# Reading an antibody interface on a PadR domain

The target is a Gemmatimonadota protein containing the N-terminal domain of a PadR transcription regulator.

Target sequence: MSNTSFLAGTLELIVLQLLRAEPTNGYDLTLRIQAISNDVLNVNAGSLYPALYRLEQRGLLRATWEKSESGRRTKVYSVTTAGRSHLSEQLESWERFSGAVAAILRVT

Its site centers on two helices and the loop between them, with neighboring strands, loops and another helix around the edge. The binder is an antibody Fv.

Starting design: VH: QVQLVQSGAEVKKPGASVKVSCKASGYKFTGHLTHWVRQAPGQGLEWMGYIVAAEGDIKYNEKFRGKATMTSDTSASTAYMELSSLRSDDTAVYYCARHSLPYVGLAYWGQGTTVTVSS VL: DIVMTQSPSTLSASVGDRVTITCKASQDIEDWLAWYQQKPGKAPKLLISDASTLVSGVPSRFSGSGSGTEFTLTISSLQPDDFATYFCQQLANTSLTFGQGTKLEIK

Predicted structure:
């Protein structure tokens, strides 16, 4: 995660946000994050999979195994009910926090 | 605003192939899965599969494996579905669709492309 | 695959009636279920997310309930605009599956 070491908690928020709508495997999730952020967030396996593991251990994600088109088994993640509640709370906090920071940064 | 605009209606003979397009606008095409859904005349909806445009996974419903081929052109923000070896029971409306955050479900749909296979 | 079974296949009702459509999943899908409305010649419209969440802009007479394997869509007071076909869909895995549909005919 070349420019995102300060973003570990933010990565977890982003992961929950994208998985909220549809289950996705980790590889496709990296592609989606990079595309949506216009490559500002260059997420790799070294940062993404620990975040997925932590979220799963906290019961905010669950995983199932599915067969990919290549025939390999892939781990597909989806957000639990607890994960959706956590996401809602964190989005509210993020909006208040990011708005406050933006206002301060506009003060000249 | 999010829009999915599909190619126009097609009439084909049995044995031919057809390629349906779905052009995305108002969002980052490669950041989302594009789903394909078909509906035969007077019938229900059938999920055909999805594609992740940015070199991502393609998943086919097994019923359509070998019949449908999904591709994309990221520079044109367009998903494609090609149907091969057309038969009369391939006559249907074909939709592309996408999820919308924060909802579970396909919130954005193309207008549909009618493919008619007749001799 | 997770099979979704709707009932009834066709339902006739009058304006003002309370209408209930059911959807049964072949296995536990928690609340990963969506409801759609489709009018002739149109693409489906998402009505209900995660079994019970009303999508923005959908009239409040629509409601969804259920979890696990049994789900219902309720229209509390049927309006002429509600003539359509209704579909449920499971999204608990990456192989999305629709119910076969329920055609709602207004008497």
């Amino acid at each position: 995660m070349s420019n995102t070491s300060f973003l570990a908690g933010t990565l977890e928020l982003i992961v929950l946000q994208l998985l909220r709508a549809e289950p996705t495997n980790g590889y496709d999730l990296t592609l989606r994050i990079q595309a949506i952020s216009n490559d500002v967030l260059n997420v790799n396996a070294g940062s993404l999979y620990p975040a997925l593991y932590r979220l799963e251990q906290r019961g905010l994600l669950r995983a199932t195994w599915e067969k990919s088109e290549s025939g390999r088994r892939t781990k597909v993640y989806s957000v639990t009910t607890a994960g959706r509640s956590h996401l809602s709370e964190q989005l509210e906090s993020w909006e208040r926090f990011s708005g406050a920071v933006a206002a301060i940064l506009r003060v000249t | 605003q999010v829009q999915l605009v599909q190619s126009g209606a097609e009439v084909k003979k049995p044995g031919a192939s057809v390629k349906v397009s779905c052009k995305a606008s108002g969002y980052k095409f490669t950041g989302h899965l594009t789903h394909w859904v078909r509906q035969a005349p007077g019938q229900g909806l059938e999920w055909m599969g999805y594609i992740v445009a940015a070199e991502g996974d393609i998943k086919y419903n097994e019923k359509f494996r070998g019949k449908a081929t999904m591709t994309s052109d990221t520079s044109a923000s367009t998903a494609y579905m090609e149907l091969s070896s057309l038969r009369s029971d391939d006559t249907a409306v074909y939709y592309c669709a996408r999820h919308s955050l924060p909802y579970v479900g396909l919130a954005y749909w193309g207008q549909g492309t009618t493919v008619t296979v007749s001799s | 695959d997770i099979v979704m079974t709707q009932s009834p296949s066709t339902l006739s009702a009058s304006v003002g009636d309370r209408v209930t459509i059911t959807c049964k999943a072949s296995q536990d899908i928690e609340d990963w279920l969506a409801w759609y409305q489709q009018k002739p010649g149109k693409a489906p419209k998402l009505l209900i997310s995660d079994a019970s969440t009303l999508v923005s802009g959908v009239p409040s007479r629509f409601s969804g309930s259920g979890s696990g394997t049994e789900f219902t869509l309720t229209i509390s007071s049927l309006q002429p605009d509600d003539f359509a076909t209704y579909f449920c869909q499971q999204l608990a895995n990456t192989s999305l599956t629709f119910g076969q549909g329920t055609k709602l005919e207004i008497k």

Binder residues carry H: for the heavy chain or L: for the light chain, and residues without a prefix belong to the target. Numbering is sequential along each chain. All structures here are predictions, and each outcome is computed from the modelled interface rather than measured. Every step modifies the current lead, meaning the best design so far, and is compared with it.

## The heavy-chain loops and the two helices

H:Ala54 grazes Leu31, and H:Leu101 rests against Ala21. What happens with H:p.Ala54Asp and H:p.Leu101Val?

Predicted affinity is far lower, and no reliable binding arrangement emerges. A charge beside nonpolar Leu31 or a shorter reach toward Ala21 could be responsible, but this step cannot separate them.

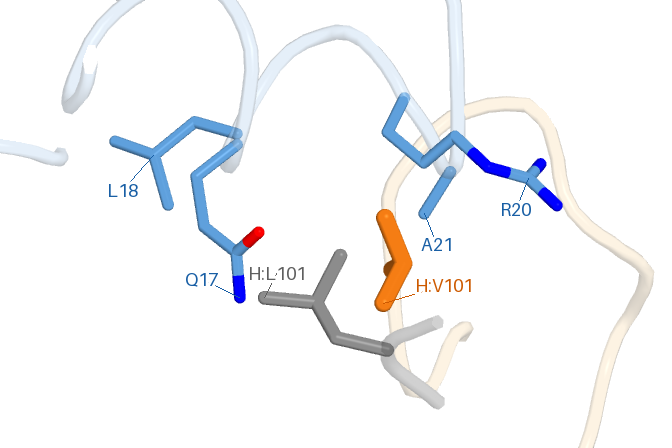
H:p.Leu101Val is overlaid on the earlier pose near Gln17, Leu18, Arg20 and Ala21, with the old side chain gray, the new one orange and target residues blue. Here and below, any dashes link polar atoms that lie close in one sampled model; only those that persist from model to model count as bonds in the text.

H:His32 lightly contacts Arg32 and Ile36, while H:Glu55 has a backbone hydrogen bond with Tyr27. How do H:p.His32Ser and H:p.Glu55Asp fare?

The pair is computed to be strongly unfavorable. The binder cannot be placed with confidence, so no contacts explain the loss. Either shorter side chain might alter the shape of its loop.

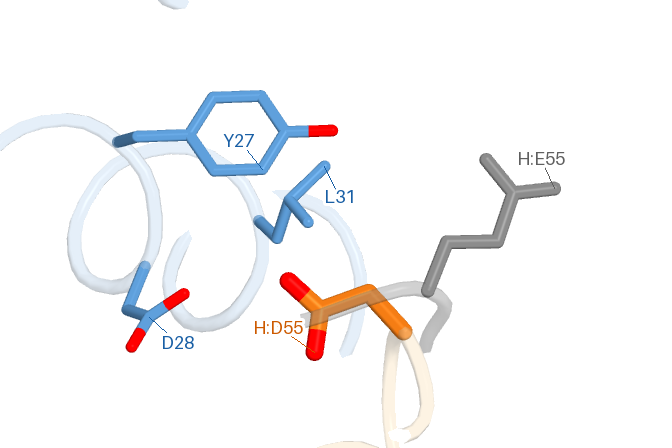
H:p.Glu55Asp is shown with Tyr27, Asp28 and Leu31.

H:His99 lies against Ala21 and Glu22, hydrogen bonding to the Ala21 backbone and to Glu22. L:Glu30 forms a salt bridge with Arg62. What follows from H:p.His99Arg and L:p.Glu30Asp?

Predicted affinity is higher, and this variant becomes the current lead. H:Arg99 keeps the backbone bond and forms a salt bridge with Glu22, while L:Asp30 retains Arg62 and adds a hydrogen bond to Thr81. Arginine's dependable positive charge plausibly suits Glu22 better than a mostly neutral histidine, though either change may contribute.

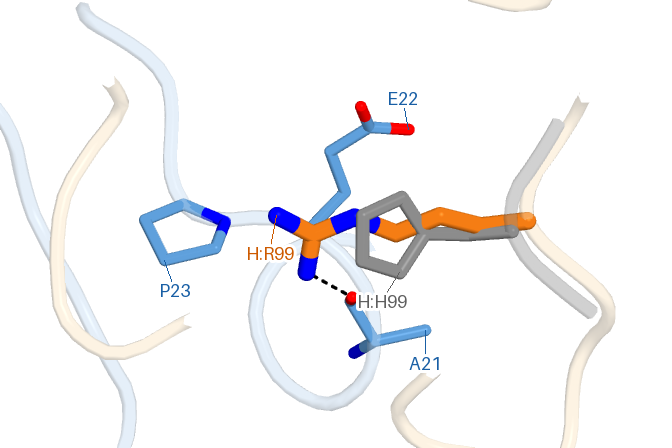
H:p.His99Arg appears beside Ala21, Glu22 and Pro23.

H:Leu33 sits against Glu22 and Thr24, and H:Arg99 holds Glu22 and the Ala21 backbone. What do H:p.Leu33Tyr and H:p.Arg99Tyr do?

They are predicted to be very harmful, leaving no trustworthy pose. Tyrosine cannot replace the salt bridge, and two rings near Glu22 may crowd each other.

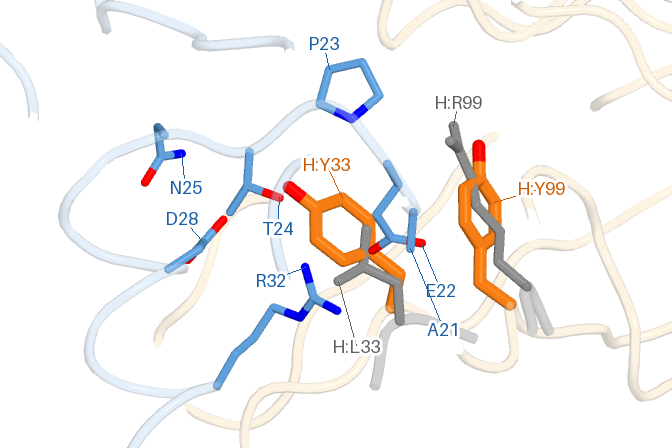
H:p.Leu33Tyr and H:p.Arg99Tyr are drawn with Ala21 through Asn25, Asp28 and Arg32.

H:Leu101 leans on Ala21, which H:Tyr103 only brushes. What is the effect of H:p.Leu101Ile and H:p.Tyr103Phe?

Predicted affinity is about the same, so the current lead stays. H:Ile101 contacts Gln17 as well as Ala21, and H:Phe103 remains peripheral. Both changes largely preserve size and character, which probably explains the tolerance.

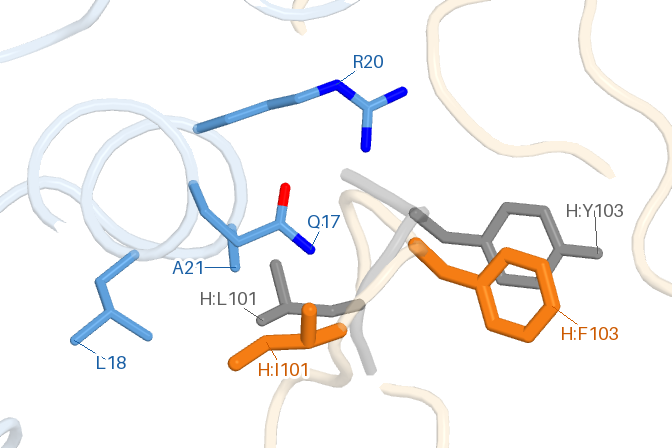
H:p.Leu101Ile and H:p.Tyr103Phe are shown with Gln17, Leu18, Arg20 and Ala21.

## The helix from Tyr27 to Ile36

H:Gly31 skims Arg32, Ala35 and Ile36, and H:His32 just reaches Ile36. How does the design respond to H:p.Gly31Trp and H:p.His32Met?

The result is computed to be highly unfavorable, with no dependable model of the complex. There may be too little room for tryptophan against this helix, although losing the histidine could also matter.

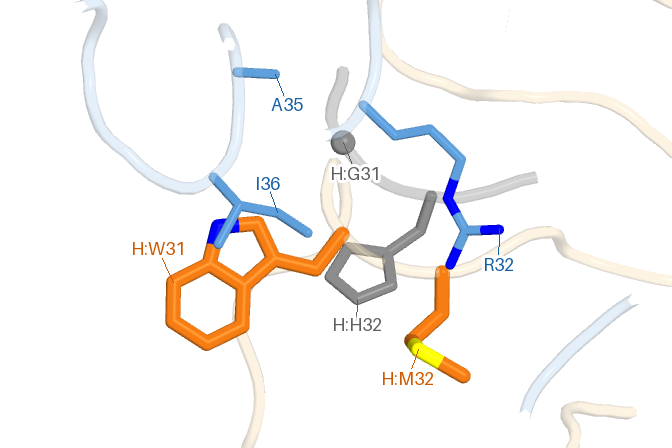
H:p.Gly31Trp and H:p.His32Met appear with Arg32, Ala35 and Ile36.

H:Glu55 meets Tyr27 through a backbone hydrogen bond. What does H:p.Glu55Ser do by itself?

It is predicted to be helpful and is carried forward. H:Ser55 nestles against Tyr27 and hydrogen bonds to Asp28, and H:Ala54 settles onto Leu31, though a few contacts elsewhere lapse. A small neutral hydroxyl likely suits the neighborhood of acidic Asp28 better than glutamate or aspartate does.

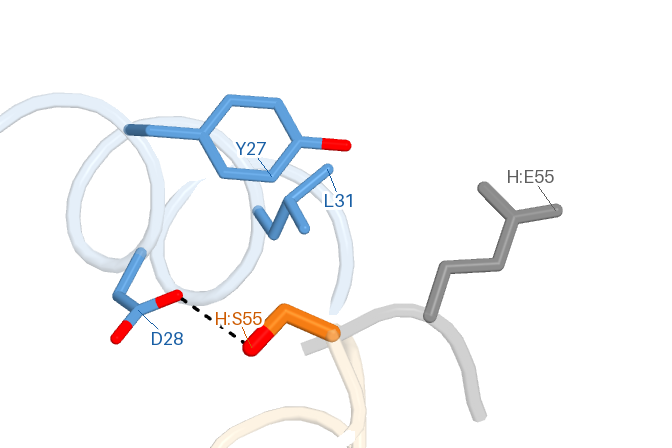
H:p.Glu55Ser is drawn beside Tyr27, Asp28 and Leu31.

H:Val52, in the same CDR-H2 loop, contacts Asp28. What comes of H:p.Val52Phe?

The change is computed to be favorable and joins the current lead. The ring spreads across Asp28, Leu31 and Arg32, while H:Leu33 loses touch with Thr24. Phenylalanine probably covers nonpolar surface that valine cannot reach, including the hydrocarbon portions of the charged side chains.

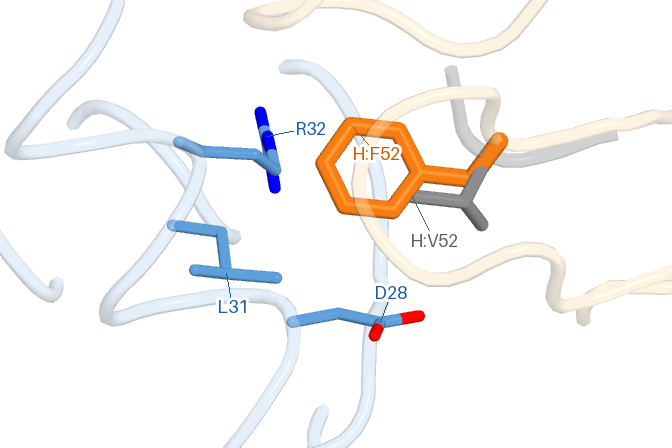
H:p.Val52Phe is shown with Asp28, Leu31 and Arg32.

H:Lys28 lies along Ala35 and Asn38, and H:Leu33 touches Glu22. Where do H:p.Lys28Ser and H:p.Leu33Tyr leave the design?

Together they are predicted to be harmless but no real gain, and neither is kept. H:Ser28 hydrogen bonds to the Ala35 backbone. H:Tyr33 contacts Glu22 and Thr24 and hydrogen bonds to Asp28, while L:Asp30 loses its bond to Thr81. Gains and losses may cancel.

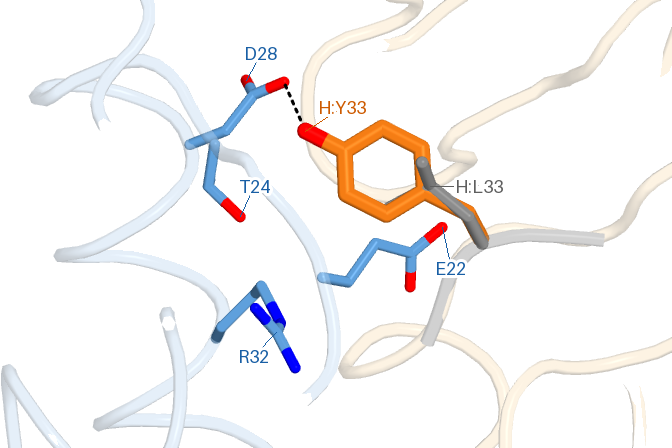
H:p.Leu33Tyr appears among Glu22, Thr24, Asp28 and Arg32.

With H:Lys28 on Ala35 and Asn38, and H:Gly31 grazing Arg32, Ala35 and Ile36, what results from H:p.Lys28His and H:p.Gly31Phe?

Predicted affinity is much lower. H:Phe31 reaches Ile36, but H:His28 finds no lasting partner and the binder shifts. H:Phe52 leaves Asp28 and Leu31, and H:Ala54 also leaves Leu31. Bulk in place of the glycine may lever CDR-H2 off the helix, though that change is not tested alone.

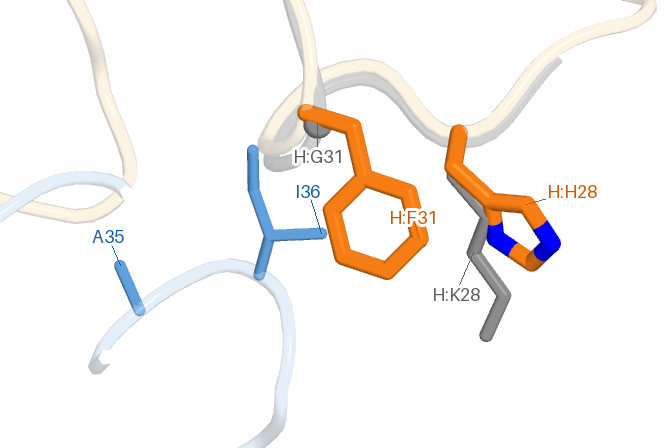
H:p.Gly31Phe and H:p.Lys28His are shown near Ala35 and Ile36, with the old binder overlaid on the new pose.

H:Phe52 spans Asp28, Leu31 and Arg32. How does H:p.Phe52Arg compare?

It is predicted to be severely harmful. H:Arg52 forms salt bridges with Glu22 and Asp28, but gives up Leu31 and brings its positive charge close to Arg32. H:His35 loses its hydrogen bond to Glu22, and H:Ala54 and H:Ser55 lose their packing. The new salt bridges apparently cannot repay the disrupted fit.

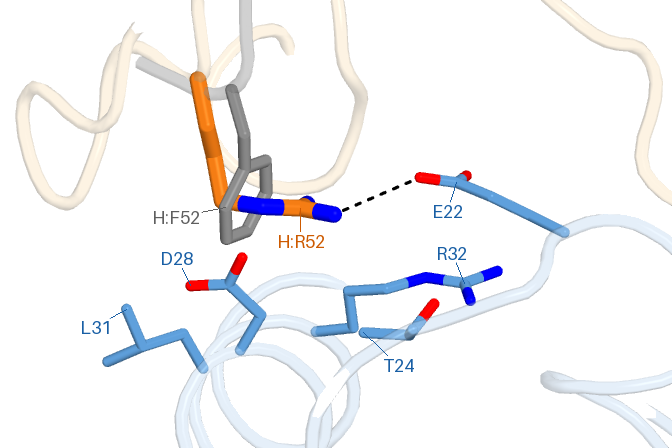
H:p.Phe52Arg is drawn with Glu22, Thr24, Asp28, Leu31 and Arg32.

## The edges at Arg20 and Glu69

H:Ile58 rests on Glu69, and H:Pro102 makes a backbone hydrogen bond to Arg20. What about H:p.Ile58Thr with H:p.Pro102Lys?

This step is computed to be roughly neutral, and the current lead stands. H:Thr58 only brushes Glu69, while H:Lys102 preserves the bond to Arg20. A backbone contact can survive a side-chain swap, which may explain part of the tolerance.

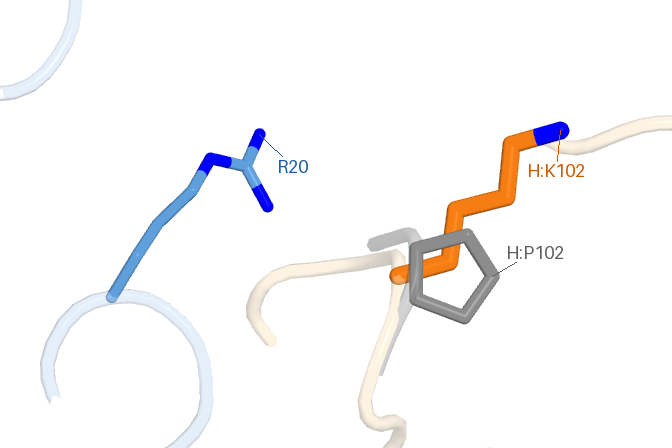
H:p.Pro102Lys is shown beside Arg20.

## The surface around Asp28 and Leu31

H:Leu33 contacts Glu22. H:Asp57 hydrogen bonds to Asn25 and sits near Asp28, which is also negative. What do H:p.Leu33Tyr and H:p.Asp57Asn produce?

Predicted affinity is higher, and both changes are carried forward. H:Tyr33 lies across Glu22, Thr24 and Asp28, and both new residues hydrogen bond to Asp28, while the Asn25 bond is lost. Replacing charge repulsion with a hydrogen bond is a likely benefit. Since the tyrosine always arrives with another change, its own share is uncertain.

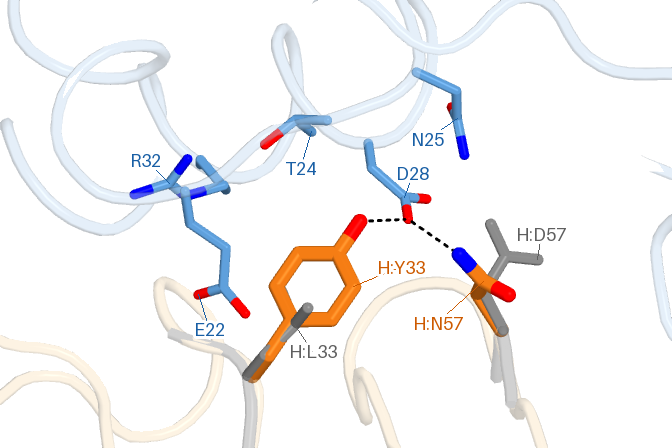
H:p.Leu33Tyr and H:p.Asp57Asn appear with Glu22, Thr24, Asn25, Asp28 and Arg32.

H:Phe52 covers Asp28, Leu31 and Arg32, and H:Ala54 also touches Leu31. What happens under H:p.Phe52Ser and H:p.Ala54Trp?

The combination is computed to be very unfavorable. H:Trp54 reaches Leu31, Arg32 and Ala35, but H:Ser52 has no persistent contact, and packing on Thr24 and Tyr27 is lost. A ring farther along the loop seems unable to stand in for the phenylalanine.

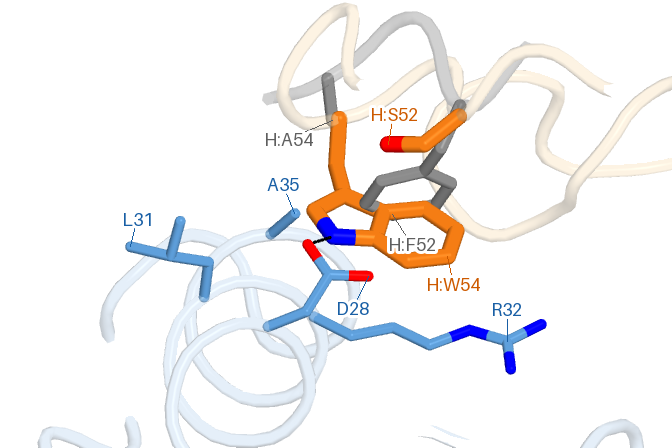
H:p.Ala54Trp and H:p.Phe52Ser are drawn near Asp28, Leu31, Arg32 and Ala35, with the old binder overlaid on the new pose.

H:Lys28 meets Ala35 and Asn38, while H:Phe52 sits over Asp28, Leu31 and Arg32. How do H:p.Lys28Thr and H:p.Phe52Asp turn out?

Predicted affinity is far lower. H:Thr28 scarcely reaches Ala35. H:Asp52 forms a salt bridge with Arg32 but lies close to Asp28, which loses its hydrogen bond from H:Tyr33. With opposite charges side by side on the target, a charged residue here probably risks repelling one while attracting the other, although the threonine may share the blame.

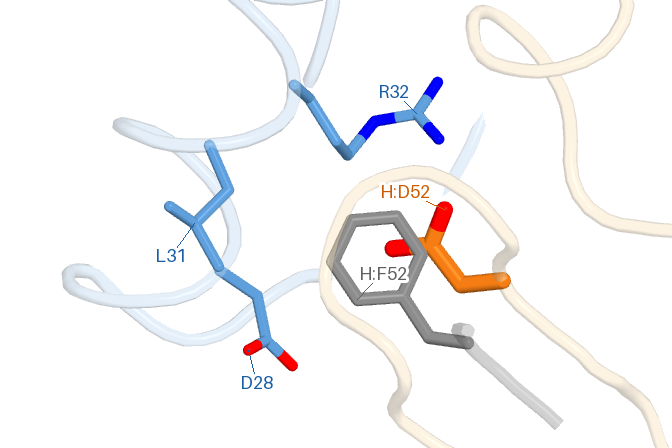
H:p.Phe52Asp is shown with Asp28, Leu31 and Arg32.

In the current lead, H:Gly31 makes a backbone hydrogen bond to Arg32 and H:Ala54 rests on Leu31. What is the effect of H:p.Gly31Pro and H:p.Ala54Ile?

They are predicted to be harmful, though less so than the preceding pair. H:Pro31 contacts Ala35 and Ile36 without the Arg32 bond, and H:Ile54 finds no partner beyond Leu31. Proline may restrict a backbone shape that glycine allows, but the two effects are not separated.

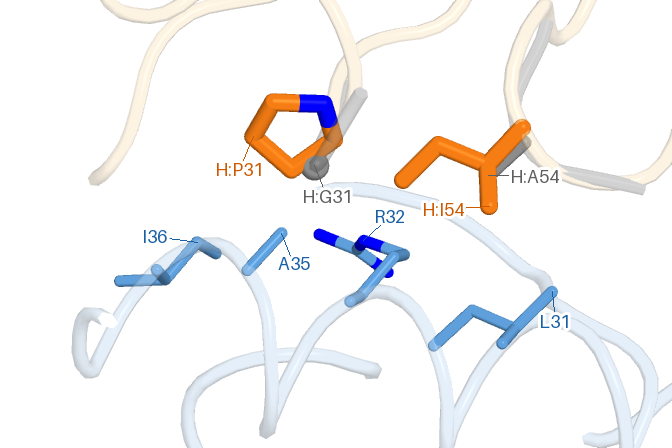
H:p.Gly31Pro and H:p.Ala54Ile appear with Leu31, Arg32, Ala35 and Ile36.

H:Phe52 still contacts Asp28, Leu31 and Arg32. How does H:p.Phe52Arg fare now that H:Tyr33 and H:Asn57 are present?

Again it is computed to be strongly unfavorable. H:Arg52 lies against Asp28 and Arg32 and forms a salt bridge with Asp28, but neither it nor H:Ala54 holds Leu31. The same loss in two backgrounds suggests that covering Leu31 matters more than adding a charge pair.

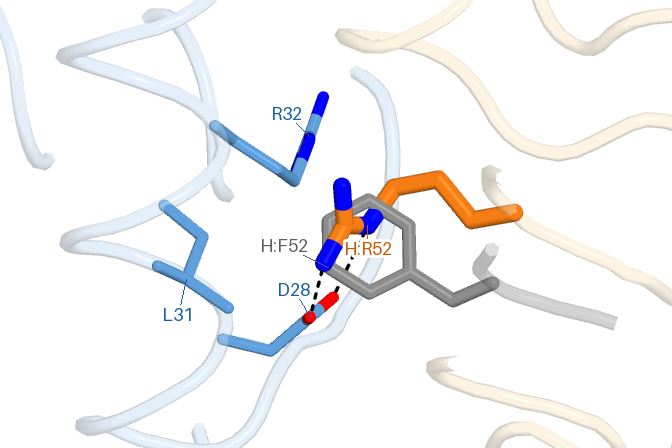
H:p.Phe52Arg is drawn beside Asp28, Leu31 and Arg32.

## The whole interface

The best design overall carries H:p.Leu33Tyr, H:p.Val52Phe, H:p.Glu55Ser, H:p.Asp57Asn, H:p.His99Arg and L:p.Glu30Asp. Its predicted affinity is far higher than that of the starting design, and its interface is modelled with confidence.

Final design: VH: QVQLVQSGAEVKKPGASVKVSCKASGYKFTGHYTHWVRQAPGQGLEWMGYIFAASGNIKYNEKFRGKATMTSDTSASTAYMELSSLRSDDTAVYYCARRSLPYVGLAYWGQGTTVTVSS VL: DIVMTQSPSTLSASVGDRVTITCKASQDIDDWLAWYQQKPGKAPKLLISDASTLVSGVPSRFSGSGSGTEFTLTISSLQPDDFATYFCQQLANTSLTFGQGTKLEIK

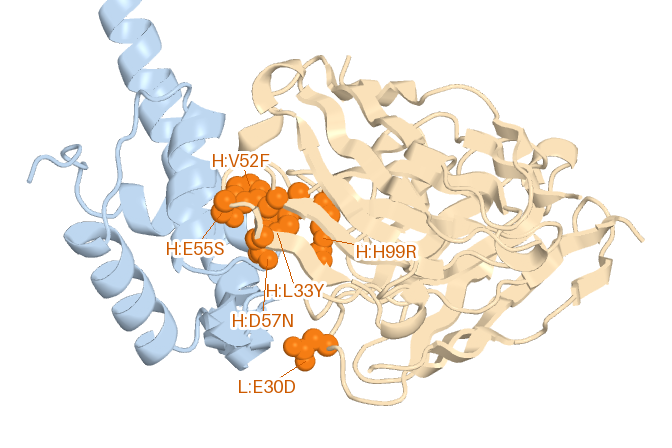
The final complex shows the target in pale blue and the binder in pale orange, with side chains that differ from the start as orange spheres.

At the center, the predictions favor an uncharged aromatic, H:Phe52, lying across Asp28, Leu31 and Arg32, with small H:Ala54 beside it. Around Asp28 they favor neutral hydrogen-bond donors, namely H:Tyr33, H:Ser55 and H:Asn57. Glu22 is served by positive H:Arg99 and a hydrogen bond from H:His35.

Around that center, the modelled interface matches charges: L:Asp30 with Arg62, L:Asp31 with Arg84, L:Asp50 with Arg20, H:Lys59 with Glu66 and H:Arg65 with Glu69. L:Trp32 adds packing against Arg20 and Val79. Most of these positions are never varied, so their importance is inferred from contacts alone. H:Ile58 and the stretch from H:Leu101 to H:Tyr103 tolerate some variation.

The predictions disfavor a charged or very small replacement for H:Phe52, and acidic side chains near Asp28. On the weaker evidence of paired changes, they also disfavor bulk or proline in place of H:Gly31, larger residues in place of H:Ala54, and replacing H:His32 or H:Arg99.